The target is a cytochrome c domain-containing protein from Pseudomonadota, and the chain shown may be one domain of it. Cytochrome c domains are best known as small carriers of electrons that hold a haem group.

Everything here, the structures and the effects on binding alike, is computed, not measured at the bench, so take each result as a prediction.

Target sequence: MKTYRCIASLATLLLCSAVFAAPDAQRQAQLEHLLAQDCGACHGLHLTGGLGPQLTPAALAGKPRDSLIATVRLGRPGTAMPAWEALLSADDIGWLVDHLLQGAPAP

The binder is a minibinder, a small protein of three helices. This is the first template.

Starting binder sequence: GEELKRQILLLQKFMKEQMKKFEERSGLSPKTQSRFRSAFEFFNEHLERLLEKADEEDEEEVIEQLRRIARMFQLHIRVAEKIARREEERRRQ

Folding the sequences together gives this model.
Amino acid sequence: MKTYRCIASLATLLLCSAVFAAPDAQRQAQLEHLLAQDCGACHGLHLTGGLGPQLTPAALAGKPRDSLIATVRLGRPGTAMPAWEALLSADDIGWLVDHLLQGAPAP
Amino acid sequence: GEELKRQILLLQKFMKEQMKKFEERSGLSPKTQSRFRSAFEFFNEHLERLLEKADEEDEEEVIEQLRRIARMFQLHIRVAEKIARREEERRRQ
Repeated sequence: MKTYRCIASLATLLLCSAVFAAPDAQRQAQLEHLLAQDCGACHGLHLTGGLGPQLTPAALAGKPRDSLIATVRLGRPGTAMPAWEALLSADDIGWLVDHLLQGAPAP
Repeated sequence: GEELKRQILLLQKFMKEQMKKFEERSGLSPKTQSRFRSAFEFFNEHLERLLEKADEEDEEEVIEQLRRIARMFQLHIRVAEKIARREEERRRQ
């Protein structure tokens, strides 16, 4: 009985961690595809600019993470940057912003 | 070429039809309508420039810009539809 309580406690901790974890590997691959196809449609295939501004680490340097997250979540009213929270979860958006800040690999 | 200009005009017509559908849709918030209109005007301005320069630009470049505009505008349709559906659900609750 004591060994079952230790196992149950570990399982509970793992479940709690899964609730707050970043997108899993399958979701990350979907988000990388979205970045190339949907974000790249406006920001350029290599994110070096197009109809929208560059999204390279150099271009994003000095912008707070929370400000970038808000921009992706809410879009920019009066522009063509959509409110991505309509399609993406908060965890998705956080991952995308962190991925951009680290320098997403070229396709 | 003449075919490339036709494709630009077809996309422009499609976008205008979608804009009209959104303007006629009852129950949408002014904020949601304004966001979709802003996206339409942004992409339509780029289509007008492409139409003016279609004979002067490399055909492959113009085709690629058309594909990007079409994809981006379709994305905005998806966003607007999702927001509109959420606004309807909130009013029913």

Now the site. On the target, helices contribute Gln37, Asp38, Ala41, Cys42, Leu74, Trp84, Ala86 and Leu87. Loops add a run from Gly75 to Ala83, plus Gly44, Leu45 and Leu51. Most of this surface is small or greasy, and Asp38 is its one charged residue. The binder meets it with helices 2 and 3. On helix 2, Phe42 and Phe43 rest on the target's Ala80. On helix 3, Arg71 pairs with Asp38, while Leu75, Val79 and Ile83 face Trp84, Leu87 and Ala86.

## Trial 1

Checked A39K/R68Q/R71L in silico: it looks like a binder downgrade, and a large one. The template stays as it is.

In the template, the binder's Ala39 lightly touches the target's Thr79 and Ala80, and Arg68 lies against Ala41. Arg71 does more: its side chain hydrogen-bonds to the backbone of Gln37 and forms a salt bridge with Asp38. The variant has no reliable modelled pose, so its new contacts can't be read. One likely factor is R71L, since leucine has no charge to offer Asp38, but three mutations arrive together and none can be singled out.

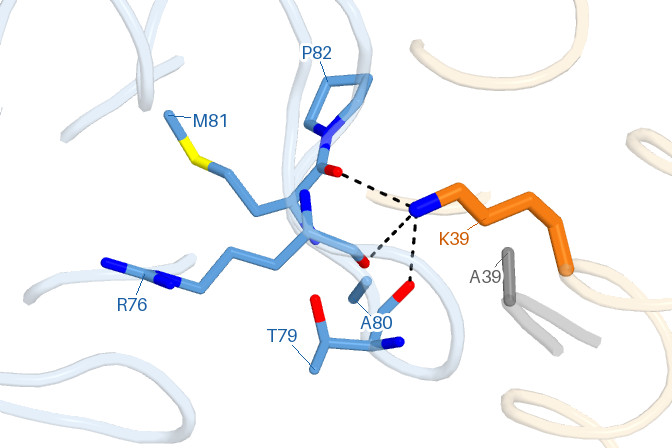
A39K on binder helix 2, with the target's Arg76, Thr79, Ala80, Met81 and Pro82; the old side chain is gray, the new one orange and the target's residues blue. These views use one predicted model apiece and draw its polar contacts as dashes; the discussion ignores those that don't recur across predictions.

## Trial 2

The R35F/R86Q variant shows much reduced predicted binding to the target. The template is unchanged.

These two arginines sit on different helices, and each reaches a piece of target backbone. Arg35, on helix 2, hydrogen-bonds through its side chain to the backbone of Leu74 and rests on Pro77. Arg86, on helix 3, does the same with the backbone of Ala86. Again the variant's pose is too uncertain to read. Phenylalanine's side chain cannot hydrogen-bond, so the link to Leu74 is probably lost; how much R86Q adds is unknown.

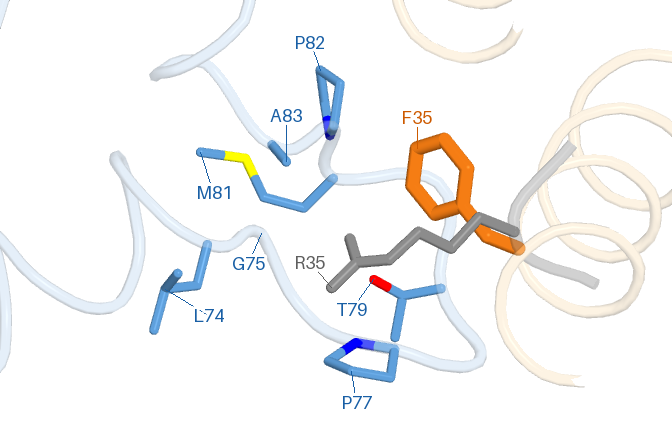
R35F on binder helix 2, with the target's Leu74, Gly75, Pro77, Thr79, Met81, Pro82 and Ala83.

## Trial 3

Applied to this binder, S38A/L75V is predicted to be beneficial for binding the target, by a plain margin. Both mutations carry forward into the template.

Residue 38, on helix 2, sits on the target's Gly78 before and after the change. Residue 75, on helix 3, sits on Trp84 as leucine; as valine it keeps Trp84 and also meets Asp38. Nearby, Met72 now reaches Pro82, Arg78 reaches Leu87 and Val79 reaches Ala86. A plausible reading is that two slightly smaller side chains let the helices settle closer, though the pair can't be separated.

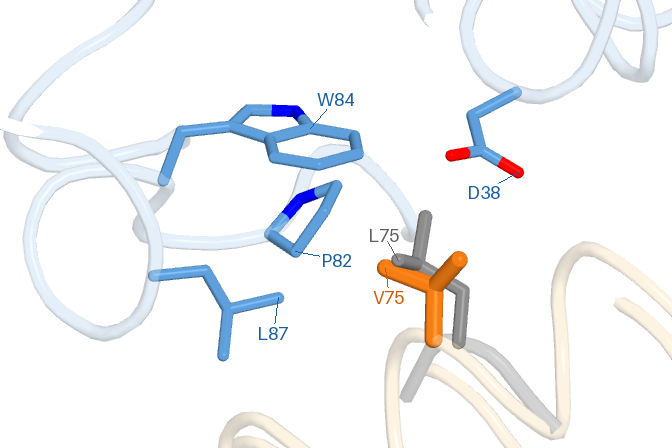
L75V on binder helix 3, with the target's Asp38, Pro82, Trp84 and Leu87.

## Trial 4

Checked R35Y/A39Y in silico: it looks like a binder downgrade, again a large one. The template holds.

Arg35 still has its side-chain hydrogen bond to the backbone of Leu74 and its packing on Pro77, and Ala39 still lightly touches Thr79 and Ala80. With tyrosine at both positions, no dependable pose comes out, so the new contacts stay unknown. Ala39 is a small residue close to the target, and a large ring there may simply not fit. The loss of Arg35 could matter just as much.

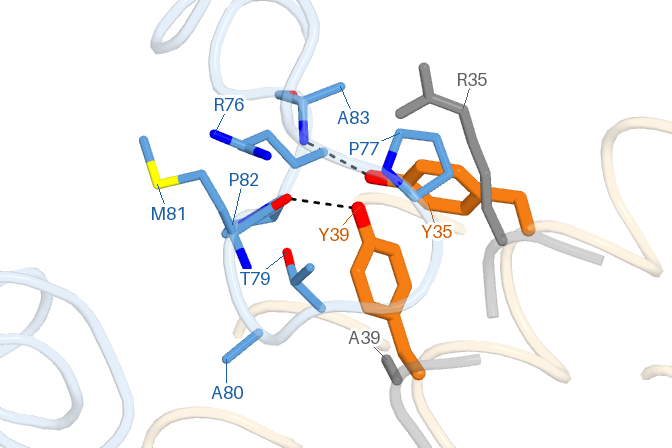
A39Y and R35Y on binder helix 2, with the target's Arg76, Pro77, Thr79, Ala80, Met81, Pro82 and Ala83.

## Trial 5

The R68F/K82Q variant shows much reduced predicted binding to the target, so neither mutation is kept.

This one is instructive, because the new side chain looks busy. Arg68 lies against Ala41 alone; Phe68 covers Ala41, Cys42 and Leu51. At position 82, lysine and glutamine both make only light contact with Ala86 and Leu87. Elsewhere, Phe42 loses Leu51 and Val75 loses Asp38. Perhaps the bulky Phe68 displaces Phe42 from Leu51, but the contacts don't fully account for so large a drop.

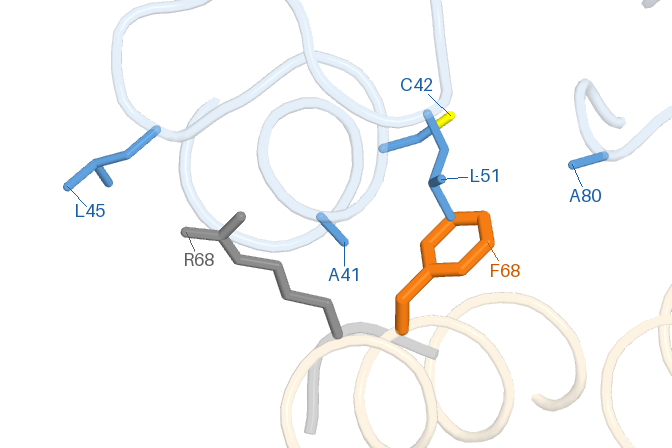
R68F on binder helix 3, with the target's Ala41, Cys42, Leu45, Leu51 and Ala80.

## Trial 6

Applied to this binder, F42W/R71Q/R86N is predicted to be detrimental to binding the target, by a plain margin. The template stays.

Trp42 keeps Phe42's contacts with Leu51 and Ala80 and adds Thr79. Gln71 hydrogen-bonds through its side chain to the backbone of Gln37, but the salt bridge to Asp38 is gone from this position; Arg78 forms one instead. At position 86, arginine's light touch on Ala86 disappears with asparagine, probably because the side chain is shorter. Ala38 also leaves Gly78, and Met72 leaves Pro82. With three mutations and a mix of gains and losses, the blame stays shared.

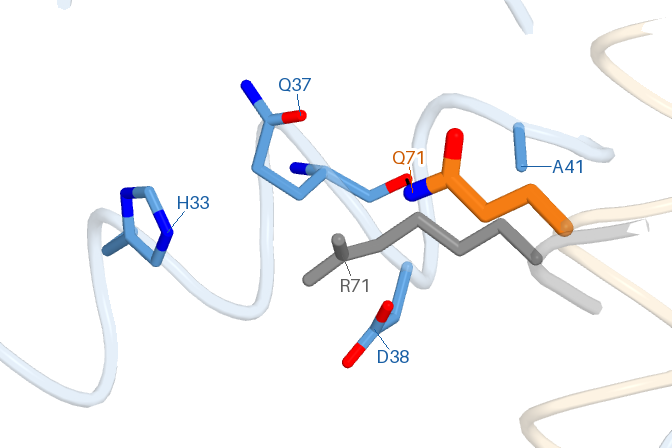
R71Q on binder helix 3, with the target's His33, Gln37, Asp38 and Ala41.

## Trial 7

Checked R35W/V75I in silico: it looks like a binder downgrade, of moderate size. The template doesn't change.

Ile75 holds the same two target residues as Val75, Asp38 and Trp84. Position 35 changes more. Arginine's hydrogen bond to the backbone of Leu74 and its packing on Pro77 give way to tryptophan resting on Pro82. Phe43 and His76 both lose their packing on Ala80, and Met72 loses Pro82. The large, rigid ring seems a poor stand-in for a long, flexible arginine, though V75I may contribute.

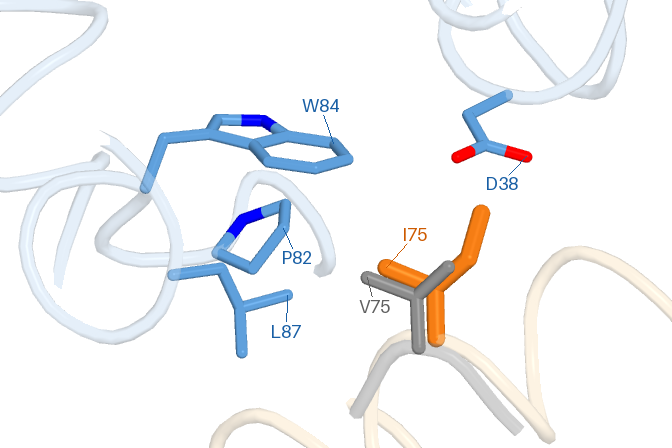
V75I on binder helix 3, with the target's Asp38, Pro82, Trp84 and Leu87.

## Trial 8

The K16L/F22V/M72G variant shows improved predicted binding to the target, by a plain margin. All three mutations join the template.

Residues 16 and 22 are on helix 1 and have no steady contact with the target in either version. Met72, on helix 3, packs on Ala41, Cys42 and Pro82; Gly72 only grazes the first two. That is a surprise, since glycine gives up contact and tends to loosen helices. Yet the neighbours gain: Arg68 hydrogen-bonds through its side chain to the backbone of Gly40, Val75 reaches Pro82, and Arg78 pairs with Asp38. Removing a bulky side chain may make room for them, but the helix 1 changes could also be helping.

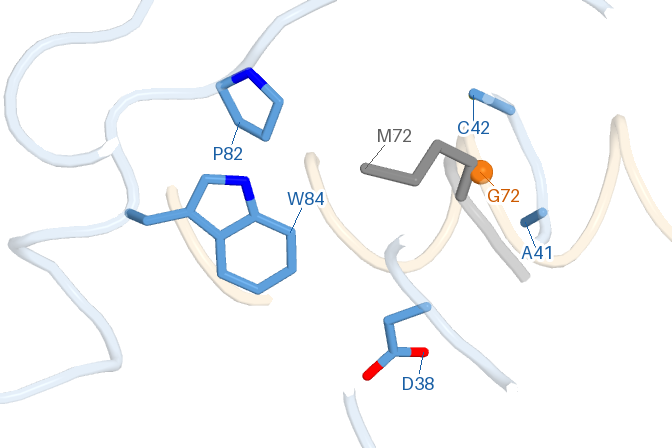
M72G on binder helix 3, with the target's Asp38, Ala41, Cys42, Pro82 and Trp84.

## Trial 9

Applied to this binder, R35S/V75I is predicted to be detrimental to binding the target, by a plain margin. The template keeps Arg35 and Val75.

Ile75 again matches valine's contacts, now Asp38, Pro82 and Trp84. Ser35 has only light contact with Pro77, Gly78 and Thr79, and the hydrogen bond to Leu74's backbone is gone; serine is probably too short to reach it. Farther along, Arg68 loses its bond to the backbone of Gly40, and Arg71 loses its packing on Gln37.

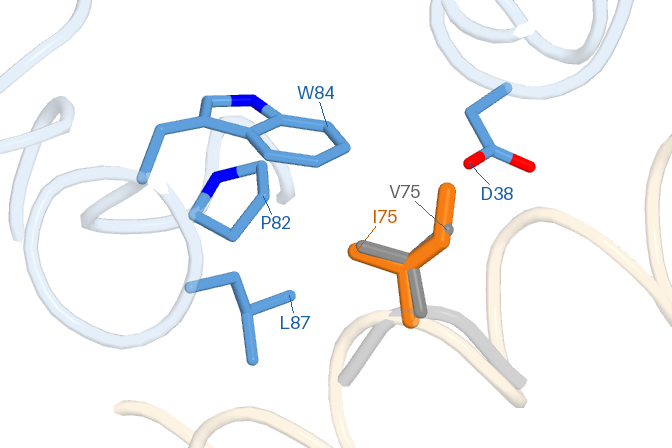
V75I on binder helix 3, with the target's Asp38, Pro82, Trp84 and Leu87.

## Trial 10

Checked G27Y/V79I in silico: it looks like a binder upgrade, by a plain margin. Both mutations enter the template.

Residue 27 lies in the loop between helices 1 and 2, with no steady target contact as glycine or tyrosine. Residue 79, on helix 3, packs on Ala86 and Leu87 as valine, and isoleucine adds Pro82. A slightly larger greasy side chain plausibly suits this greasy patch. The gain has a price, as Arg68 loses its bond to Gly40 and Val75 loses Pro82. Whatever Tyr27 does, it isn't by touching the target.

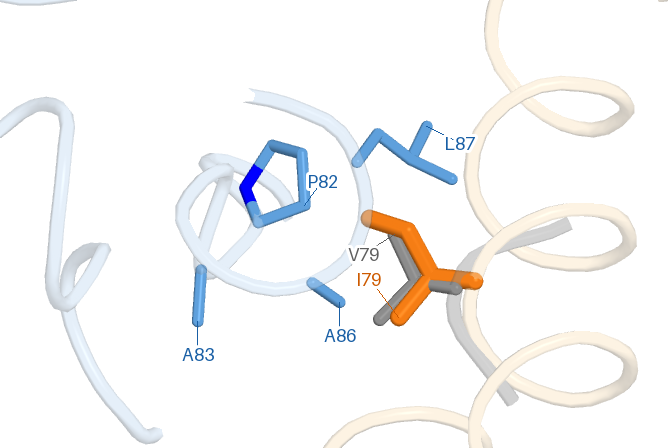
V79I on binder helix 3, with the target's Pro82, Ala83, Ala86 and Leu87.

## Trial 11

The R49E/E60A variant shows essentially unchanged predicted binding to the target, and the template stays put.

Arg49 is on helix 2 and Glu60 on helix 3, and neither has a steady target contact before or after. One mutation reverses a charge and the other removes one, but away from the interface that probably counts for little.

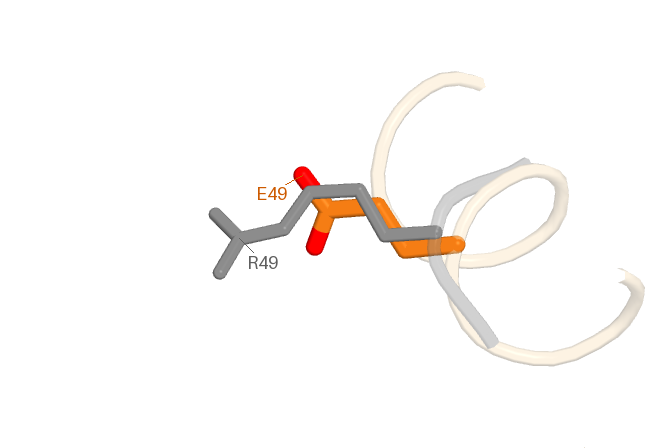
R49E on binder helix 2, with no target residue close enough to be drawn.

## Trial 12

Applied to this binder, Q33K/K53R is predicted to be neutral for binding the target. The template is kept.

Both positions are on helix 2 and out of steady contact with the target. Lys33 adds a positive charge, while Arg53 preserves one. Ile83 does pick up packing on Ala86, but that small gain doesn't shift the overall prediction.

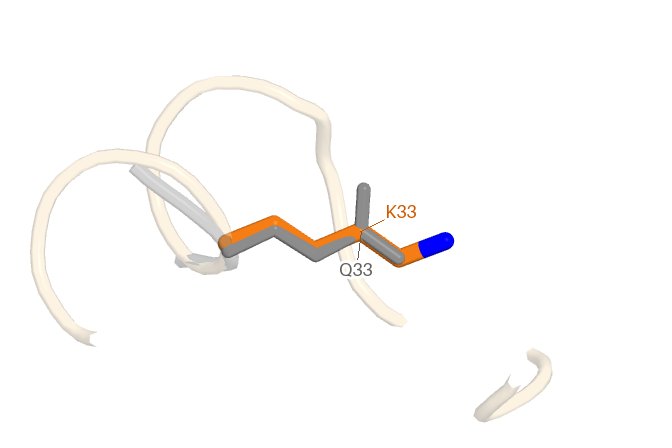
Q33K on binder helix 2, with no target residue close enough to be drawn.

## Trial 13

Checked F42L/I79R in silico: it looks like a binder downgrade, and a large one. The template is unchanged.

Phe42 packs on Leu51 and Ala80, and Ile79 on Pro82, Ala86 and Leu87. The variant's pose can't be trusted, so there are no new contacts to compare. The likelier problem is I79R, which puts a charge where a greasy side chain faces greasy neighbours. F42L also gives up an aromatic ring, and its share is unknown.

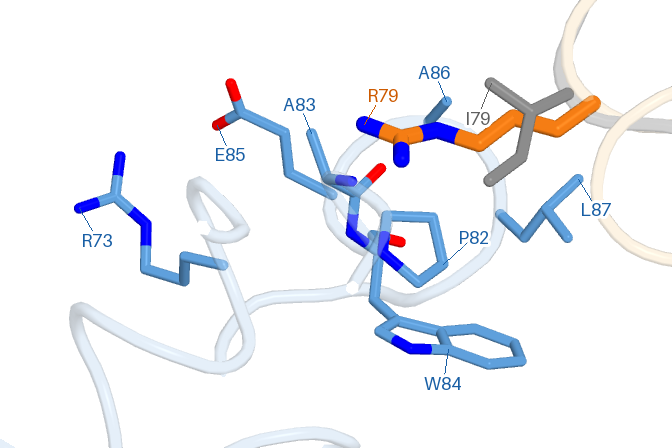
I79R on binder helix 3, laid onto the earlier design's pose, with the target's Arg73, Pro82, Ala83, Trp84, Glu85, Ala86 and Leu87.

## Trial 14

The R71T/I79Q/R86L variant shows much reduced predicted binding to the target. The template stays.

Arg71 packs on Gln37 and Ala41 and pairs with Asp38; Thr71, short and uncharged, only brushes Ala41. Gln79 keeps Pro82 and Leu87 and gains a side-chain hydrogen bond to the backbone of Ala83, but loses Ala86. Leu86 replaces Arg86's hydrogen bond to the backbone of Ala86 with light contact. Arg68 gains Leu51, and Arg35 loses Pro77. Losing the charge opposite Asp38 probably hurts, though the three mutations can't be untangled.

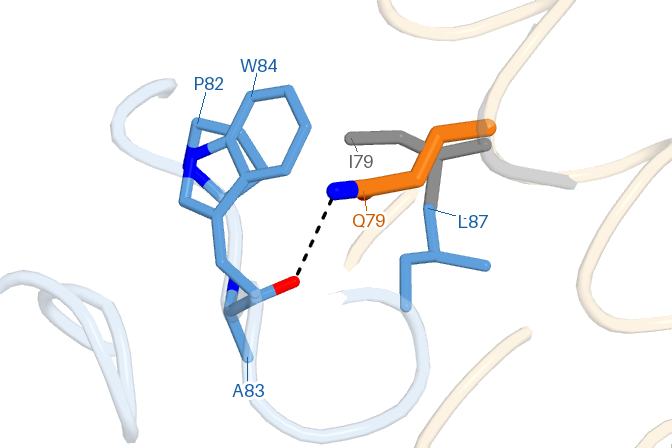
I79Q on binder helix 3, with the old binder laid onto the new pose and the target's Pro82, Ala83, Trp84 and Leu87.

## Trial 15

Applied to this binder, R49E/E88R is predicted to be neutral for binding the target. Neither mutation is carried forward.

R49E returns with a different partner. Glu88, near the end of helix 3, has no steady target contact, and neither does Arg88. Both mutations reverse a charge, in opposite directions, apparently too far from the target to matter much.

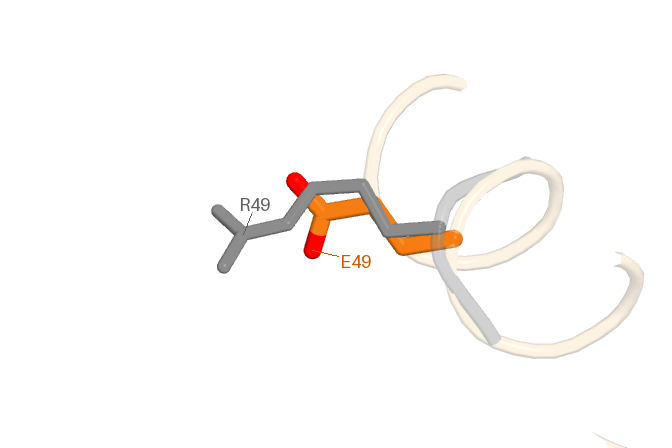
R49E on binder helix 2, with no target residue close enough to be drawn.

## Trial 16

Checked E24A/F40H in silico: it looks like a wash. The template remains.

Glu24 is on helix 1 and Phe40 on helix 2, and neither they nor their replacements hold the target. Phe40 is a reminder that an aromatic residue on an interface helix need not be part of the interface. Ile83 gains packing on Ala86, with no clear change in predicted binding.

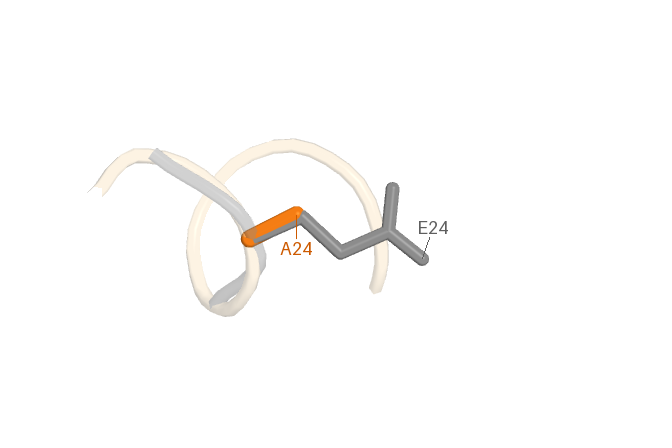
E24A on binder helix 1, with no target residue close enough to be drawn.

## What this target wants

The best design overall is the template from trial 10. It carries K16L, F22V, G27Y, S38A, M72G, L75V and V79I, and is predicted to bind far better than the starting binder.

Final binder sequence: GEELKRQILLLQKFMLEQMKKVEERSYLSPKTQSRFRAAFEFFNEHLERLLEKADEEDEEEVIEQLRRIARGFQVHIRIAEKIARREEERRRQ

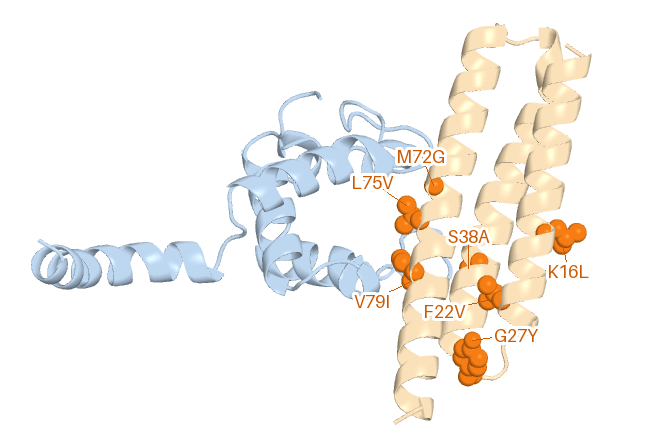
The whole final complex, with the target in pale blue, the binder in pale orange, and the side chains that differ from the start as orange spheres.

The predictions favor arginines at a few anchor points. Arg35 reaches the backbone of the target's Leu74, and phenylalanine, tyrosine, tryptophan and serine all fare worse there. Arg71 faces Asp38, and leucine, glutamine and threonine all fare worse. Arg68 and Arg86 also appear worth keeping. Every one of these replacements came with another mutation, so the pattern is suggestive, not proven.

Between the anchors, the predictions favor greasy side chains of the right size: isoleucine at 79, against Pro82, Ala86 and Leu87, and valine at 75, against Trp84. Isoleucine at 75 loses twice, but each time alongside a change at Arg35. Phe42 looks best left alone, on similarly shared evidence. Small residues seem to suit 38 and 72, and Ala39 is risky to enlarge.

What to avoid, then, is trading away the arginines, putting a charge at 79, or judging a mutation by its contact count alone: Phe68 gains contacts in a variant that falls, and Gly72 loses them in one that rises. Surface changes far from the target mostly leave the prediction where it was.